Mutating a nanobody against a Nitratiruptor nucleotidyltransferase

The surface this nanobody covers is a patch of helices, a strand and nearby loops, where aromatic and aliphatic side chains mix with charged ones. It belongs to a nucleotidyltransferase from an unclassified Nitratiruptor. All structures and binding effects here are computed, and only experiments could confirm them.

Target: MQQIIDTIVERFKNDSYLIILFGSYAAHKQHRDSNLDIYIVTKDNIFPNNWTQKSQIYLKYARKISDLQKIIPIDLIVHTQPMYKKFVELQSSFSKKIFQQGIVLWDAKLHKSG

Starting nanobody: QVQLQESGGGLVQAGGSLRLSCAASGYTSSIYGMGWYRQAPGKEREFVAAIPRDEPINYADSVKGRFTISRDNAKNTVYLQMNSLKPEDTAVYYCAAARSSMNFPLYWGQGTQVTVSS

The two are predicted to dock like this:
Amino acid sequence: MQQIIDTIVERFKNDSYLIILFGSYAAHKQHRDSNLDIYIVTKDNIFPNNWTQKSQIYLKYARKISDLQKIIPIDLIVHTQPMYKKFVELQSSFSKKIFQQGIVLWDAKLHKSG
Amino acid sequence: QVQLQESGGGLVQAGGSLRLSCAASGYTSSIYGMGWYRQAPGKEREFVAAIPRDEPINYADSVKGRFTISRDNAKNTVYLQMNSLKPEDTAVYYCAAARSSMNFPLYWGQGTQVTVSS
């Protein structure tokens, strides 16, 4: 399990500001049918306006882990920076599940020289 | 869990027509939208058409005017009517569903083969 998570972080860290593990794996309540739930914020600054734009953004990143999907189901959520800002502002139960209960796997602010 | 089952694929001559169906089952009340993608051998999976709940229908440029996506909400089923088929339309066609317009993970069916002979 940790090897798969480490591989995901390695593949995404250079294109992402934030990578968060959430859901049952983050809460240590997983069972063998559980999905690995990953949330990422990319360095992109576009807010997609339609299905085509949203799917292009999603598939650009989902393709990078398609081999891992054969090992374990991965539920990947991909937000650009403006999508992330809006999602945080909503303060929905789902956004709180990610940002208050998730485990930060990568934060680009913490890895900047400074 | 949302489950997607495609049907309607097959072999057809160029210029012909096929109608694909995708039936959704499971937690279907949470579906924001459904669509179709296709993958030819050796190529990346590409967008074909989508019918979101609260947004305009989208088509790839390569299929506009030839393909029509539609939905039967009572049956939780989407259809892809494919007319004027060309050999380059040959691919495995995958049904896709998204549960949220903002949180857009795509869930996939197993695919149905469409083969267009010249």

Numbering runs sequentially along each chain, without an antibody scheme. Initially, all three binder CDRs and part of the framework surround target Trp51, while CDR3 also reaches target Ile77, His79 and Phe87. Each variant is made from and compared with the parent sequence, the best design so far.

What would you anticipate from E55F in CDR2? A decline in predicted binding. Binder Glu55 forms a salt bridge with target Lys54, whereas the uncharged phenylalanine finds no lasting partner. Glutamate stays.

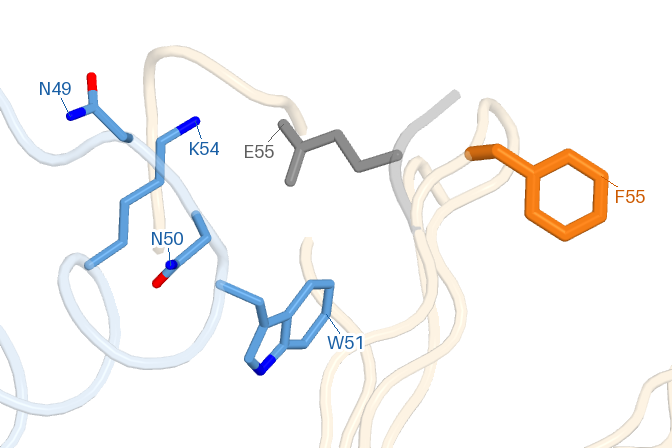
E55F is shown with the old side chain gray, the new one orange, and target Asn49, Asn50, Trp51 and Lys54 blue. Throughout, dashed lines are the polar contacts of just the one model drawn; the text goes by what most predictions agree on, which may be fewer bonds.

How would you rate A98V in CDR3? Neutral, by prediction. Valine rests against target Trp51 as alanine does. Binder Leu106 gains contact with target Leu59, but binder Tyr32 leaves the tryptophan. The mutation is not kept.

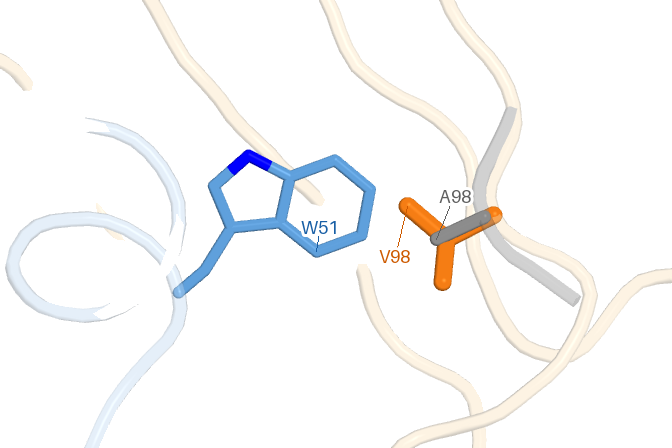
A98V is shown beside target Trp51.

What verdict would you give Y107W in CDR3? Unfavourable; computed binding goes down. Binder Tyr107 lies against target Asp75, but the larger tryptophan settles on nothing, and binder Tyr32 and Asn58 lose contacts with target Trp51. Tyrosine stays.

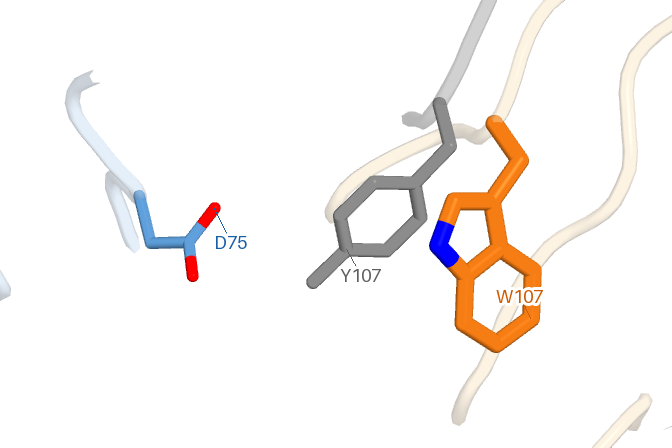
Y107W is shown with target Asp75.

What would you expect from G35W in CDR1? Expect much weaker binding. Binder Gly35 only grazes target Trp51, and with tryptophan here the nanobody cannot be placed reliably. The large ring probably lacks room, and it is dropped.

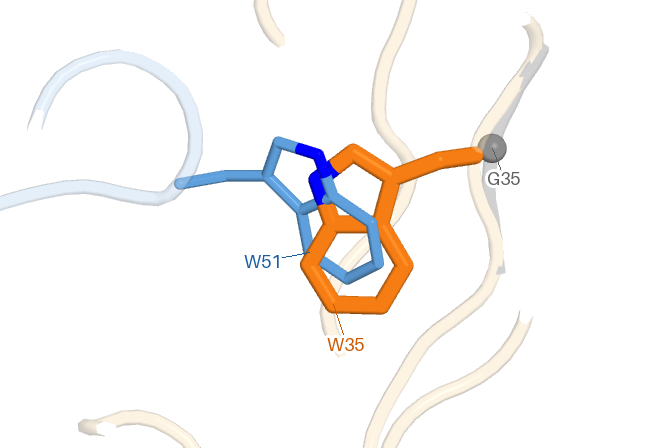
G35W is laid onto the parent's pose beside target Trp51.

If you tried G35A instead, what would you anticipate? Essentially no predicted change. Alanine meets target Trp51 more fully than glycine, suggesting that a methyl group fits, but binder Asn58 loses its hydrogen bond to that residue's backbone. Glycine stays.

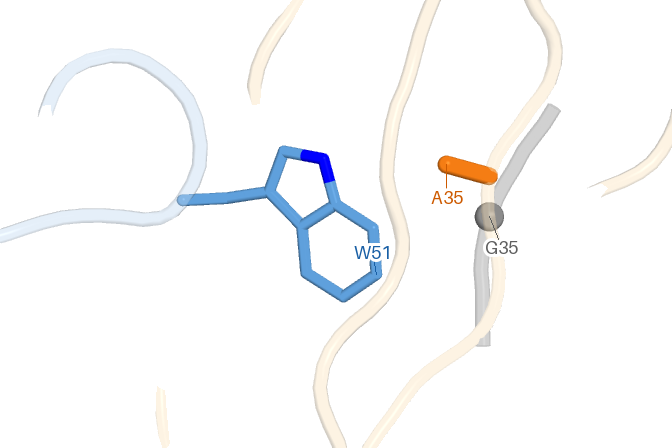
G35A is shown next to target Trp51.

How does N103T in CDR3 rate? Most likely neutral for modelled binding. Threonine keeps asparagine's contacts with target Ile77, Phe87 and Phe94 but gives up the hydrogen bond to target His79, which therefore seems dispensable. The parent sequence stands.

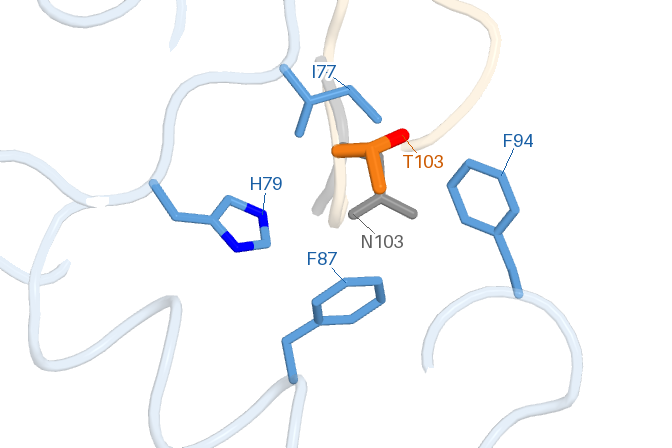
N103T is shown among target Ile77, His79, Phe87 and Phe94.

What is your verdict on A98D? Strongly unfavourable; predicted binding falls sharply, and alanine stays. Binder Ala98 touches target Trp51, while the aspartate variant has no dependable binding arrangement. Burying a charge against that ring is probably costly.

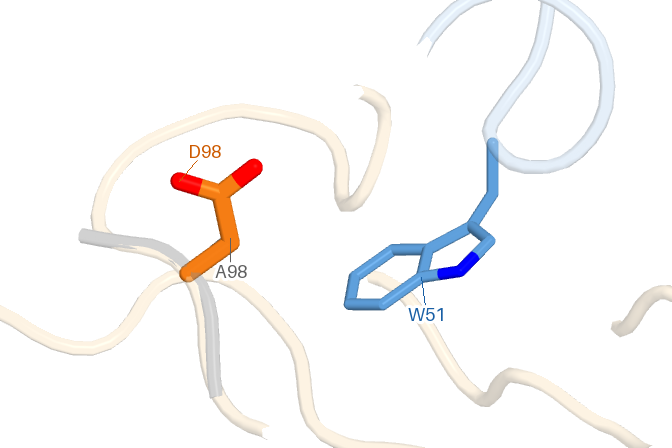
A98D is overlaid on the parent's pose near target Trp51.

What would you expect if L106Y were applied to CDR3? Expect roughly unchanged binding, so leucine stays. Binder Leu106 contacts target Trp51 and Tyr58. Tyrosine instead meets target Asp75, Ile77 and Phe94 and hydrogen-bonds to target Asp37, apparently an even trade.

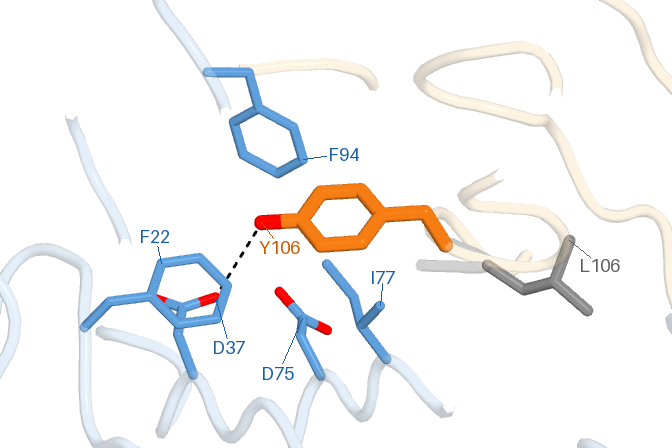
L106Y is shown with the old binder laid onto the new pose, near target Asp37, Asp75, Ile77 and Phe94.

What outcome would you anticipate for F104G in CDR3? A steep decline in computed binding. Binder Phe104 presses against target Trp51, Lys54 and Ser55, and without its ring no trustworthy complex emerges. It appears to be an anchor and is retained.

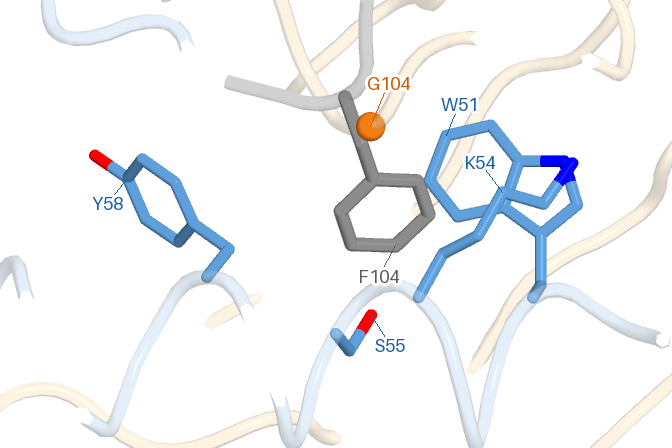
F104G is shown with target Trp51, Lys54, Ser55 and Tyr58.

How would you rate L106T? Harmful to predicted binding, so it is discarded. Threonine gives up leucine's contacts with target Trp51 and Tyr58 and merely brushes target Asp75 and Ile77. Unlike tyrosine, it may be too short to compensate.

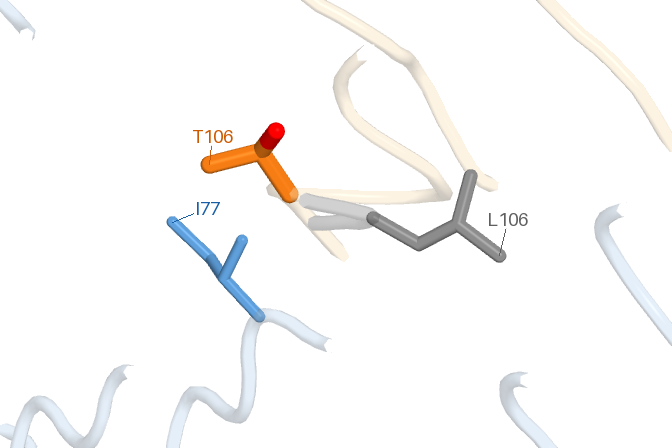
L106T is shown near target Ile77, with the old binder laid onto the new pose.

What verdict would you give N103V? Favourable; modelled binding goes up. Valine loses asparagine's hydrogen bond to target His79 but still meets target Ile77, Phe87 and Phe94, and binder Met102 gains target Met83. Since the similarly shaped threonine is neutral, a fully nonpolar side chain probably suits this greasy patch. N103V enters the parent sequence.

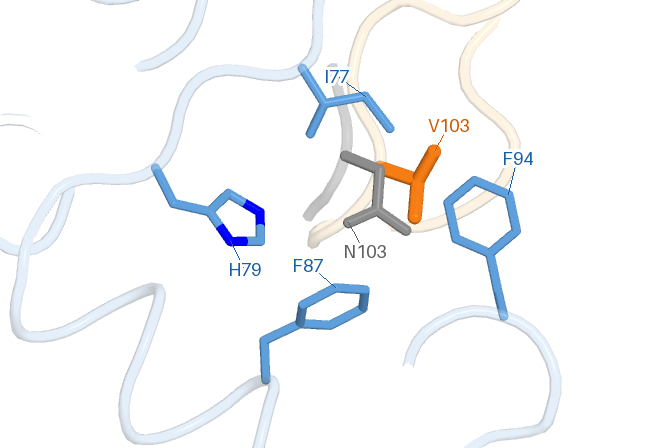
N103V is shown among target Ile77, His79, Phe87 and Phe94.

What would you expect from M102F in CDR3 of this new parent? Expect weaker binding. Binder Met102 lies against target His79, Met83, Lys86 and Phe87, with a backbone hydrogen bond to the histidine. In this variant phenylalanine holds no stable contact, so methionine stays.

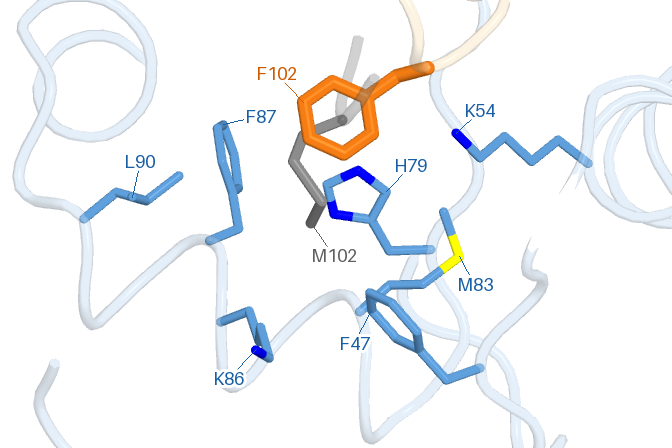
M102F is shown with target residues including His79, Met83, Lys86 and Phe87.

If you tried E55L, what would follow? A decline in predicted binding. Leucine only skims target Asn49 and, like phenylalanine, cannot replace glutamate's salt bridge to target Lys54, the likely cost in both cases. Glutamate is kept.

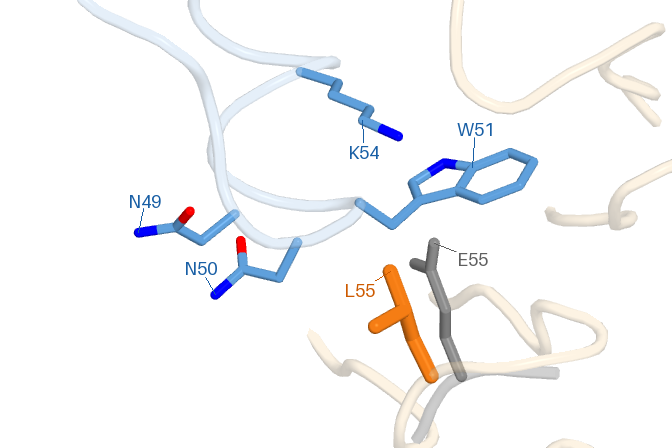
E55L is shown near target Asn49, Asn50, Trp51 and Lys54.

How would you rate P105M in CDR3? Beneficial, by prediction. In the parent sequence, binder Pro105 touches target Tyr58. The longer, flexible methionine keeps that contact and reaches target Asp75 and Leu76 on the strand. Binder Tyr32 and Ser101 also gain hydrogen bonds to target Lys54, perhaps because the loop can resettle. P105M is carried forward.

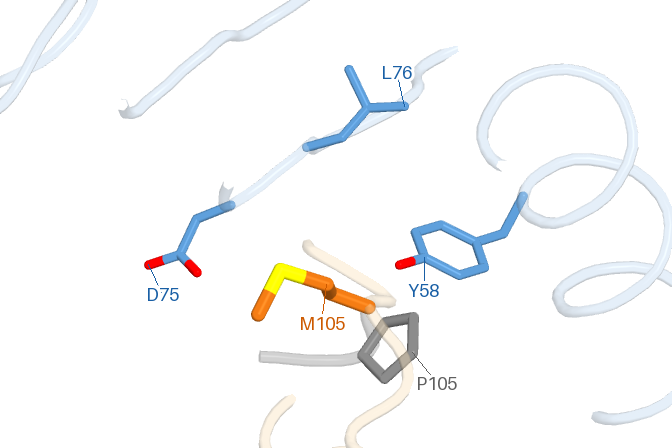
P105M is shown with target Tyr58, Asp75 and Leu76.

What is your verdict on G33N in CDR1? Very unfavourable; computed binding drops steeply. Asparagine presses on target Trp51, which glycine hardly reaches. Hydrogen bonds disappear from binder Tyr37 to that tryptophan and from binder Tyr32 and Ser101 to target Lys54, suggesting that the added bulk disturbs the fit. Glycine stays.

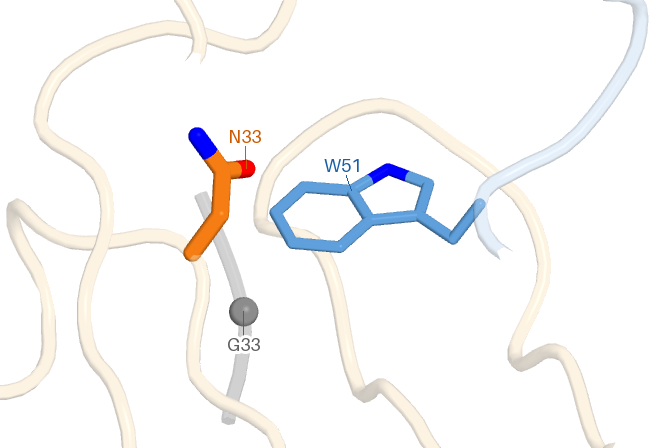
G33N is shown beside target Trp51.

What would you expect from L106F? Expect weaker binding, so leucine remains. Phenylalanine adds target Ser55 to leucine's contacts with target Trp51 and Tyr58. However, binder Phe47 leaves the tryptophan, and target Lys54 loses its salt bridge to binder Glu55 and hydrogen bond to binder Tyr32. These losses may outweigh the new contacts here and elsewhere.

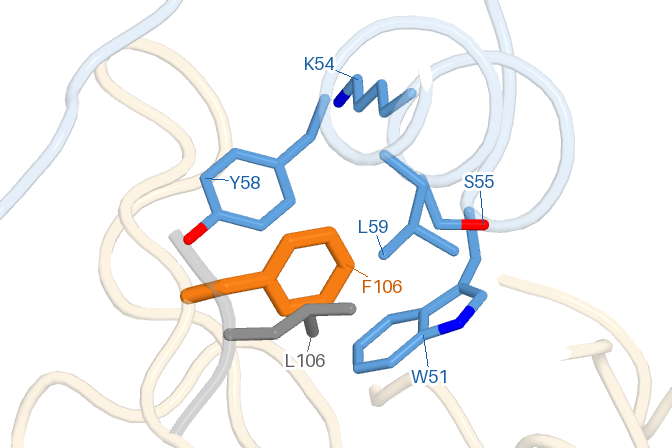
L106F is shown with target Trp51, Lys54, Ser55, Tyr58 and Leu59.

What would you anticipate from M102F with P105M now present? An improvement in predicted binding, and the mutation is kept. Phenylalanine preserves methionine's backbone hydrogen bond to target His79 and its contacts with target His79, Lys86, Phe87 and Leu90, while adding target Phe47 and Met83. The gain comes despite losing binder Glu55's salt bridge. Only P105M separates the two attempts, so it plausibly lets the loop seat the ring.

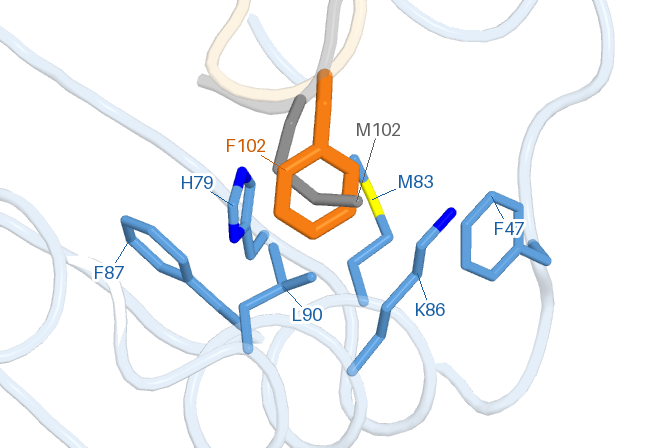
M102F is shown among target Phe47, His79, Met83, Lys86, Phe87 and Leu90.

The best design overall is N103V+P105M+M102F, with a confidently modelled interface and far better predicted binding than the start.

Final nanobody: QVQLQESGGGLVQAGGSLRLSCAASGYTSSIYGMGWYRQAPGKEREFVAAIPRDEPINYADSVKGRFTISRDNAKNTVYLQMNSLKPEDTAVYYCAAARSSFVFMLYWGQGTQVTVSS

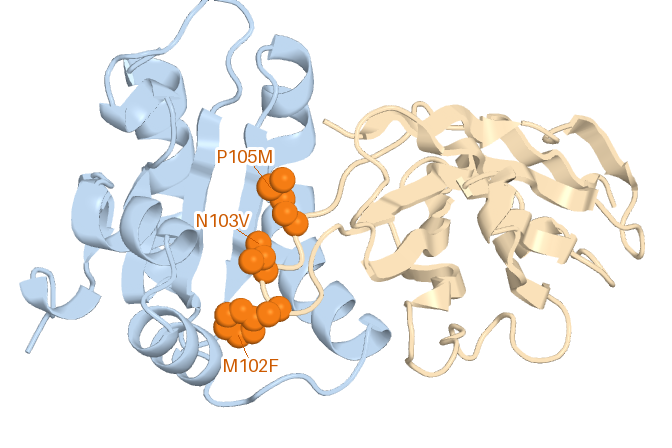
The final complex shows the target pale blue and the binder pale orange, with the side chains of N103V+P105M+M102F as orange spheres.

What does this target want from a binder? The predictions favour a close fit around target Trp51, with an aromatic ring at binder position 104, glycine at 33, glycine or alanine at 35, and alanine or valine at 98. Leucine suits binder position 106, where tyrosine is also tolerated. The framework contributes too: binder Tyr37 hydrogen-bonds to target Trp51 and Ser55, and binder Glu44 pairs with target Arg63, though neither binder position is varied.

The predicted gains come from nonpolar CDR3 side chains over the target's strand and neighbouring helical surface: valine at 103, methionine at 105 and, once that methionine is present, phenylalanine at 102. In the binder, the predictions discourage added bulk at 33, a large ring at 35, a negative charge at 98, removing the ring at 104, threonine or phenylalanine at 106, tryptophan at 107, and hydrophobic replacements for Glu55.